# Side-chain replacements in a nanobody against an archease domain-containing protein

The binder, a 116-residue nanobody, covered a helical face and the adjoining strands of an archease domain-containing protein from Actinomycetes. Acidic, aliphatic and aromatic side chains lay close together on this surface.

Target sequence: MTRPERGHRELPHTADIRIQAWGPTQESCLSEAVAALVATFADVSGAREQRCVEFDLGADTEEEALLGTLDEVIYLLDTQDVVPLGADVERGAARLRVRMPVARVQDVDIVGAAPKAVALHGLRFSHETGAWRCAVTIDV

Starting binder sequence: QLQLVESGGGLVQAGGSLRLSCTASGSAWRMGWFRQGPGKEREFVAVINDDGYIIYYVDSVKGRFTISRDNAKNTLYLQMNSLKSEDTAVYYCAARISLLDEREYWGKGTRVTVSS

Computed backbone of the complex, before any changes:
């Protein structure tokens, strides 16, 4: 009876980081959320813009807007090897317009584990007591 | 469950063109193409969202490849022009059903071989 004589690993060890952000508008809160996510893994203070990424998001809810914005940061890192230096968010009639100046990942200082996903559990984004606030867990 | 079936791969001479298709068993929010060359890790090629607002390409294919989709047919396309030997790979279709679903579904792949 032959069994694999070599085992495999595991595994992945998922470490969670929780970020929070706030601002006087939904758009500024989203911009701060992008900055908070990036700060978990990169120090961009000395980096120069390599290019600017612009996109629209269709989002039906505040939570979808937050998820889509942060998911795009991770997607850009994974697929384009760039890190946002910030985010400029404007609300149109049916869509958000997001503009992110980015730097190449090799041109920033890595200070933490690369994010793998935005967790849906515990994701919050709402207007509370005169300010927009969000909280989200990042799987790393 | 989402099933993805790629087609359109084959043998083509350098400088030639191929069009890949991927038919999904249902609708998907984000669809894309990845590829794996011999002895290499799978790499991102292109992605498109259901409304066409998000389209990204890896730098090595920009200007040569065009991603598109037909939502009525649940079908994703990759038009590949000016093919190079470096484009030789198994091409995989990937899809994510919705923004809120983290699960990514993969096809079995279709082989593209570019000869000199």
């Amino acid at each position: 009876m032959t069994r694999p004589e070599r085992g495999h690993r595991e595994l992945p060890h998922t470490a969670d980081i929780r970020i929070q952000a706030w601002g006087p508008t939904q758009e500024s809160c989203l911009s701060e959320a992008v900055a908070a996510l990036v700060a978990t893994f990169a120090d961009v203070s000395g980096a120069r813009e390599q290019r600017c990424v612009e996109f629209d998001l269709g989002a039906d809810t505040e939570e979808e807007a937050l998820l889509g914005t942060l998911d795009e940061v991770i997607y850009l890192l994974d697929t384009q090897d760039v890190v946002p230096l910030g985010a400029d968010v404007e609300r149109g009639a049916a869509r958000l317009r997001v503009r992110m100046p980015v730097a190449r990942v090799q041109d920033v200082d890595i200070v933490g584990a690369a994010p793998k996903a935005v967790a849906l559990h515990g994701l919050r984004f709402s207007h509370e007591t005169g300010a927009w606030r969000c909280a989200v867990t990042i799987d790393v | 469950q989402l099933q993805l079936v790629e087609s359109g791969g084959g043998l083509v001479q350098a400088g030639g063109s191929l069009r890949l298709s991927c038919t999904a068993s249902g609708s998907a929010w984000r669809m894309g193409w990845f590829r794996q060359g011999p002895g290499k890790e799978r790499e991102f090629v292109a992605v498109i969202n259901d409304d066409g607002y998000i389209i990204y390409y890896v730098d090595s294919v920009k200007g040569r490849f065009t991603i598109s989709r037909d939502n009525a047919k649940n079908t994703l396309y990759l038009q590949m022009n000016s093919l190079k030997s470096e484009d030789t790979a198994v091409y995989y279709c990937a899809a994510r059903i919705s923004l809120l679903d983290e699960r990514e579904y993969w096809g079995k792949g279709t082989r593209v071989t570019v000869s000199s």

All structures and binding outcomes described here were computed, not measured. Residues are numbered sequentially along each chain, without an antibody numbering scheme. Each design was compared with its parent, the best design up to that point.

## L99N

With L99N, binding to the target was predicted to be compromised. Binder Leu99 had rested against Glu64, Leu67 and Gly68 of the target helix, whereas the asparagine design could not be placed reliably on the target. A polar amide was probably a poor substitute for leucine on the nonpolar surface around target Leu67 and Gly68. The starting design remained the parent.

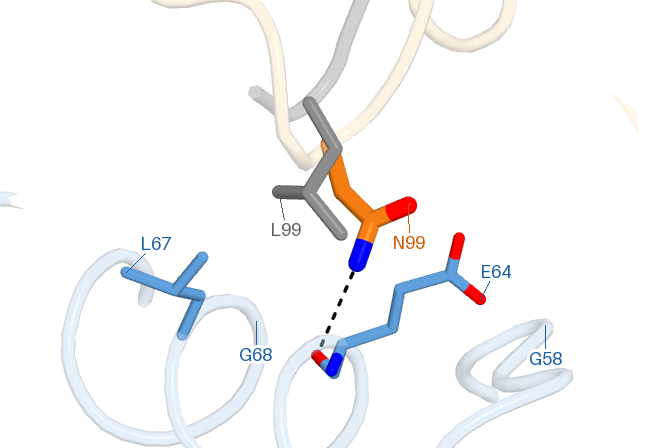
L99N beside target Glu64, Leu67 and Gly68, with the old side chain in gray, the new one in orange and target residues in blue. The close-ups each come from a single predicted structure, whose polar contacts are dashed; the text counts only contacts that most of the models share.

## Y53G

For Y53G, the computed verdict was a large gain. Binder Tyr53 had lain against target Asp56 and Arg95, while Gly53 instead formed a hydrogen bond between its own backbone and that of Asp56. Binder Asp51 stopped packing against target Arg95 but kept their salt bridge. Removing the side chain probably let the binder's main chain approach the target strand closely enough to pair with it. This design became the parent.

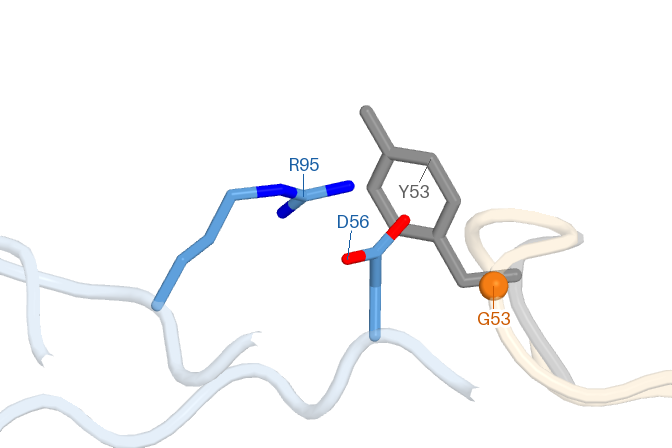
Y53G with target Asp56 and Arg95.

## L100Y

Predicted binding under L100Y was improved. In the parent, binder Leu100 only grazed target Glu64, Leu67 and Leu120. Tyr100 packed against these residues and hydrogen-bonded to Glu64, suggesting that the longer side chain spanned a gap that leucine had left open. Elsewhere, binder Phe34 gained contact with target Thr79, and binder Phe44 with target Gln80. The replacement was carried forward alongside Y53G.

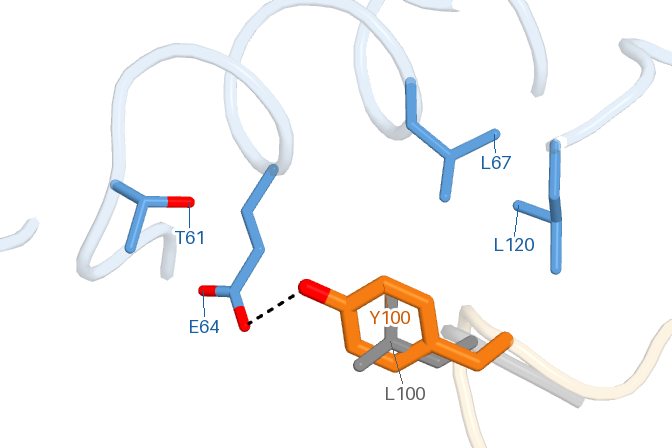
L100Y with target Thr61, Glu64, Leu67 and Leu120.

## W29Y

W29Y was a predicted loss for binding. Binder Trp29 had brushed target Leu57 and Asp71, and Tyr29 made similarly faint contact with Leu57 and Glu72. Binder Arg30 even gained a salt bridge to target Asp71, and binder Ile54 gained packing against target Glu72. These contacts did not explain the loss, and tryptophan was retained.

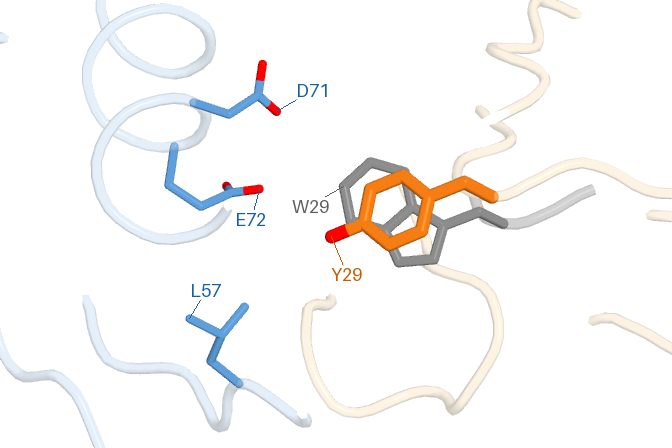
W29Y near target Leu57, Asp71 and Glu72.

## R96H

If R96H were made, binding would be expected to suffer severely. Binder Arg96 had formed a salt bridge with Asp71 on the target helix, and the histidine design gave no dependable model of the complex. Histidine is shorter and mostly uncharged at neutral pH, so it probably could not sustain that pairing. The parent was kept.

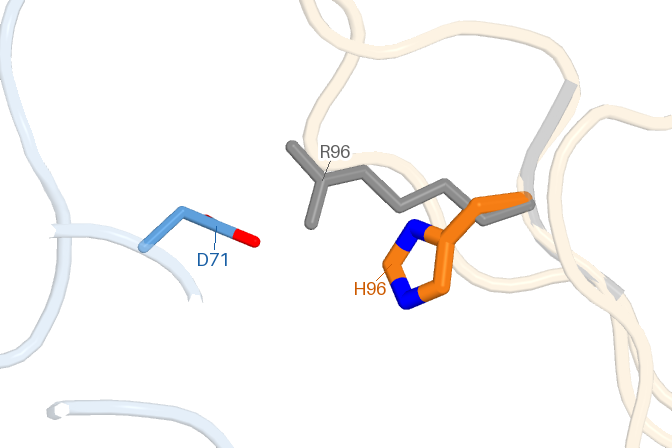
R96H laid onto the parent's pose, with target Asp71.

## L99F

The computed verdict on L99F was a large loss. In this parent, binder Leu99 sat against target Leu67, Gly68 and Asp71. Phe99 touched target Glu64 and Leu67 instead, and binder Phe34 lost its contact with target Thr79, although binder Ile54 met target Glu72. A glycine leaves a shallow hollow on a helix, and the one at target Gly68 may have suited a branched side chain better than a flat ring. Leucine stayed.

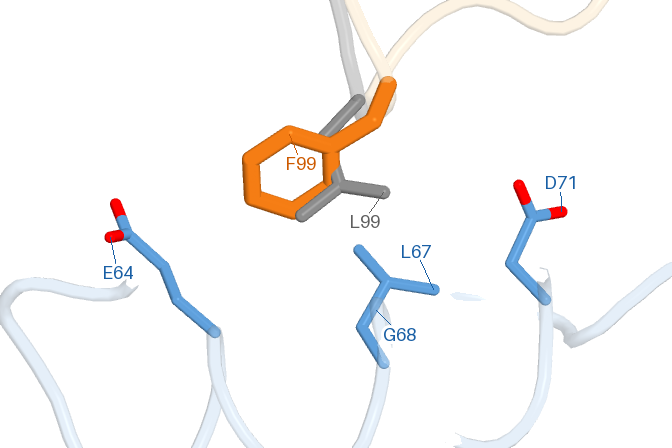
L99F with target Glu64, Leu67, Gly68 and Asp71.

## E102S

Modelled binding under E102S was essentially preserved. Binder Glu102 had been near the similarly charged target Asp139, while Ser102 made no consistent contact with the target. Binder Ile54 again reached target Glu72. Removing the acid brought no clear benefit, which suggested that any repulsion was weak, and the replacement was not carried forward.

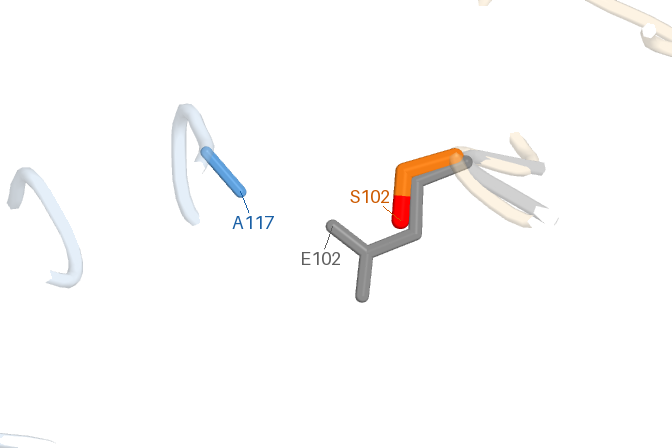
E102S near target Ala117.

## R96N

R96N was a large loss for predicted binding. The design had no well-defined bound arrangement in place of the parent's, in which binder Arg96 paired with target Asp71. Asparagine can donate hydrogen bonds, but it lacks the charge and reach that this site appeared to need. Arginine was retained.

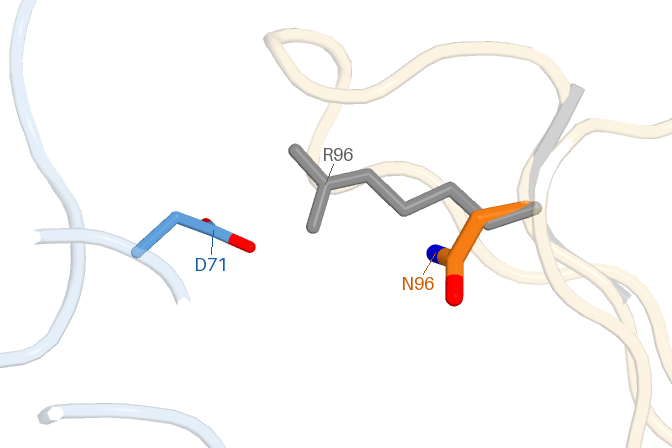
R96N overlaid on the parent's pose, with target Asp71.

## R96Y

With R96Y, binding was expected to be badly compromised. Tyrosine could not reproduce the salt bridge from binder Arg96 to target Asp71, and the binder's placement was again uncertain. Size and a polar tip thus seemed insufficient without a positive charge. The parent was unchanged.

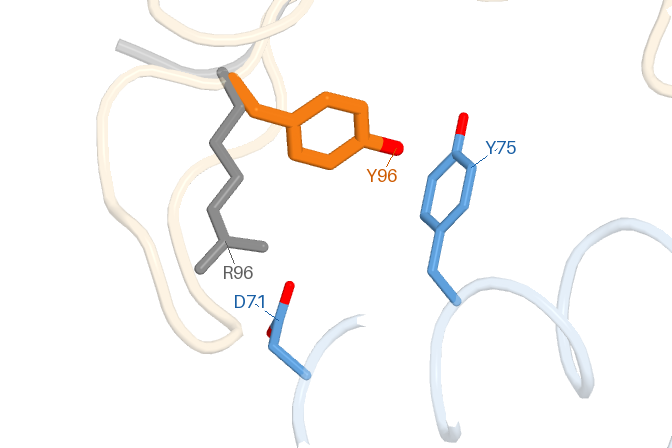
R96Y laid onto the parent's pose, with target Asp71 and Tyr75.

## G53R

For G53R, the prediction was a large loss. Binder Gly53 had bonded to the backbone of target Asp56, whereas the arginine design yielded no trustworthy complex. Arginine could in principle pair with that aspartate, but its bulk probably obstructed the close approach of the main chains. Glycine was kept.

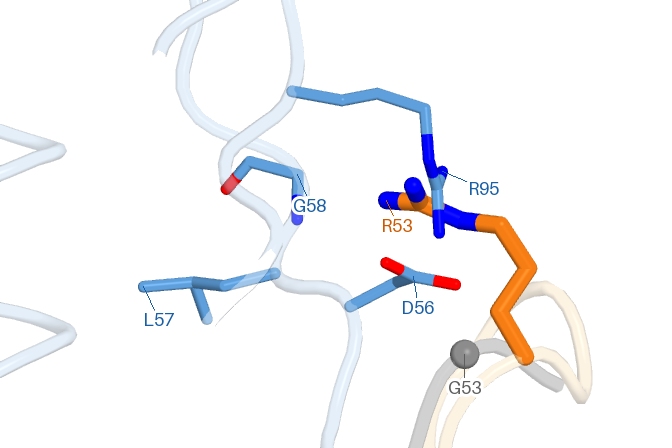
G53R overlaid on the parent's pose, with target Asp56, Leu57, Gly58 and Arg95.

## D51Y

Predicted binding under D51Y was impaired. Binder Asp51 had formed a salt bridge with target Arg95. Tyr51 hydrogen-bonded to the backbone of target Asp56 and Gly58, and lay against those residues and Arg95. The broader contact apparently did not make up for the lost aspartate pairing, and the replacement was dropped.

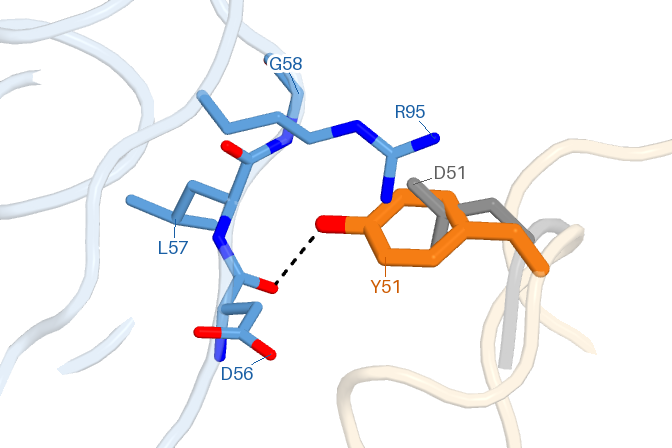
D51Y with target Asp56, Leu57, Gly58 and Arg95.

## D51E

D51E was a large computed loss for binding. Binder Glu51 formed a salt bridge with target Arg95 just as aspartate had, so the contacts did not account for the result. The extra methylene may have fitted poorly beside the target strand. Aspartate was retained.

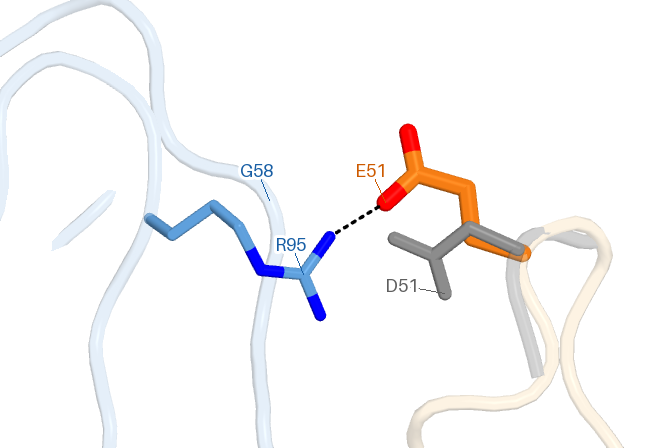
D51E with target Gly58 and Arg95.

## Y100F

If Y100F were made, binding would be expected to weaken. Binder Phe100 kept the packing against target Glu64, Leu67 and Leu120 but lacked the hydrogen bond to Glu64. Because the side chains differ only by a hydroxyl, this design suggested that the bond contributed to the advantage of tyrosine, which was kept.

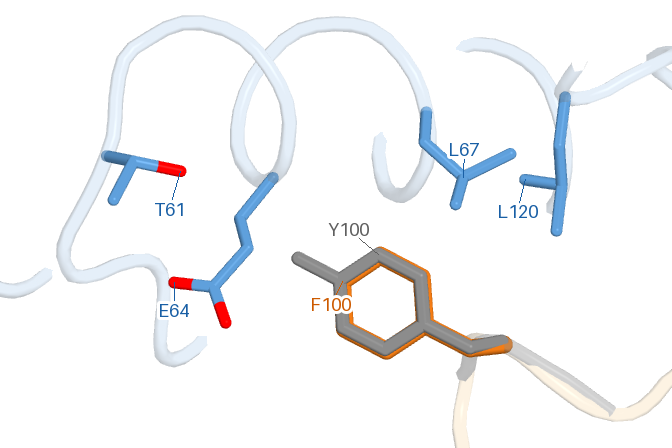
Y100F with target Thr61, Glu64, Leu67 and Leu120.

## L99Y

The modelled verdict on L99Y was a large loss. Binder Tyr99 touched only target Leu67, giving up the contacts that leucine made with Gly68 and Asp71. As with phenylalanine, an aromatic ring seemed to fit this part of the helix poorly. Leucine remained.

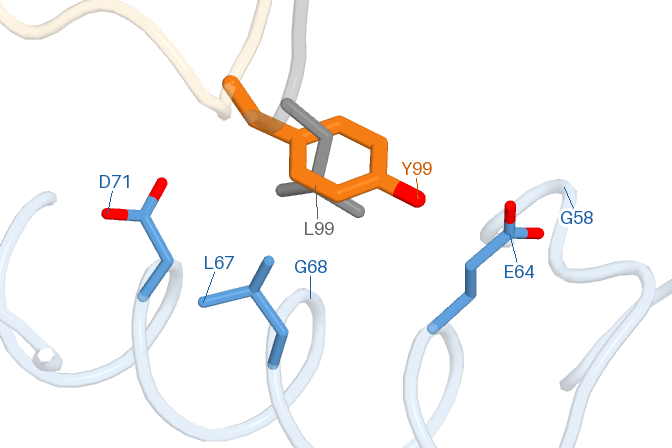
L99Y with target Glu64, Leu67, Gly68 and Asp71.

## G53N

Computed binding under G53N was greatly impaired. The backbone hydrogen bond to target Asp56 disappeared, and binder Asn53 only skimmed target Asp56 and Arg95. The binder shifted, and its Phe34 and Phe44 lost contact with target Thr79 and Gln80, respectively. Even a modest side chain here appeared to disturb the wider interface, so glycine stayed.

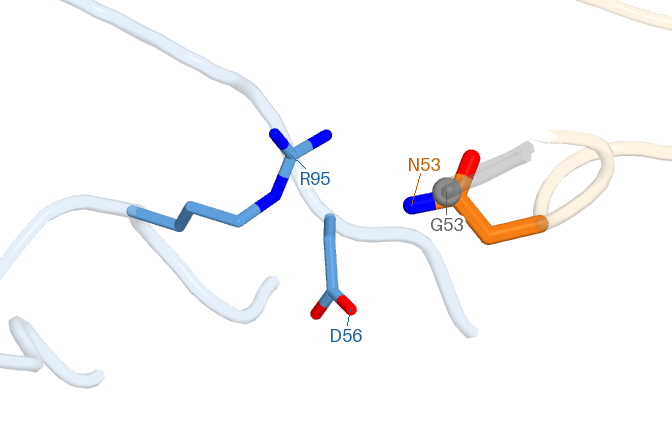
G53N with target Asp56 and Arg95.

## D51P

D51P was a large loss for predicted binding. It removed the charge that paired binder Asp51 with target Arg95, and no reliable binding mode emerged. Proline also restricts the backbone and may have distorted the loop carrying binder Gly53. The parent was retained.

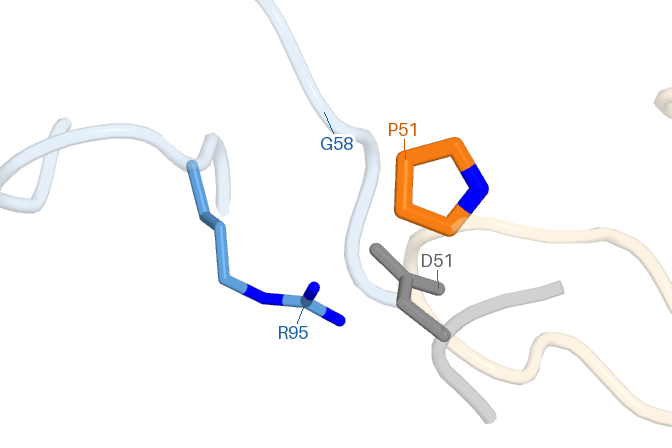
D51P with target Gly58 and Arg95.

## Y53G+L100Y

The best design overall was Y53G+L100Y, which ranked far above the start in predicted binding and had a confidently modelled interface.

Final binder sequence: QLQLVESGGGLVQAGGSLRLSCTASGSAWRMGWFRQGPGKEREFVAVINDDGGIIYYVDSVKGRFTISRDNAKNTLYLQMNSLKSEDTAVYYCAARISLYDEREYWGKGTRVTVSS

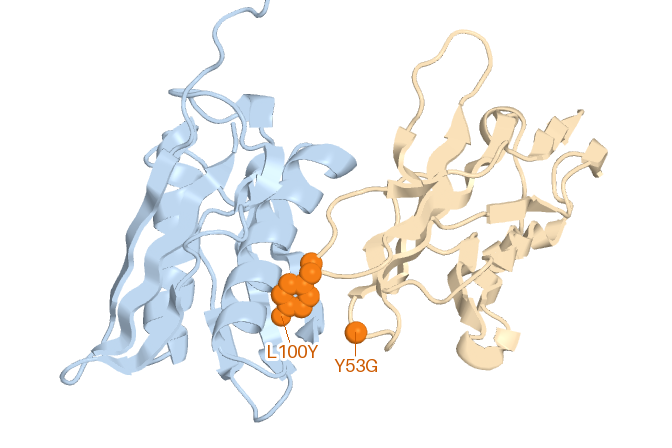
The whole Y53G+L100Y complex, with the target in pale blue, the binder in pale orange and the side chains that differ from the start as orange spheres.

Along the target helix, the predictions favored a long, positive Arg96 on the binder opposite target Asp71, and an aliphatic Leu99 over target Leu67 and Gly68. They also favored binder Tyr100, whose ring reached target Leu67 and Leu120 while its hydroxyl bonded to Glu64. At the strands, they favored binder Gly53 for backbone pairing with target Asp56, and the short acid Asp51 opposite target Arg95.

Binder Arg30, Phe34, Phe44, Val47, Ile54 and Tyr56 completed the interface around target Phe55, Glu72, Tyr75 and Thr79, but were never varied. Binder position 102 tolerated serine, while position 29 did better with tryptophan than tyrosine. In the binder, the predictions disfavored a side chain at 53, uncharged residues at 96, an amide or aromatic ring at 99, removal of the hydroxyl at 100, and every tested replacement of Asp51, including the one that kept its charge.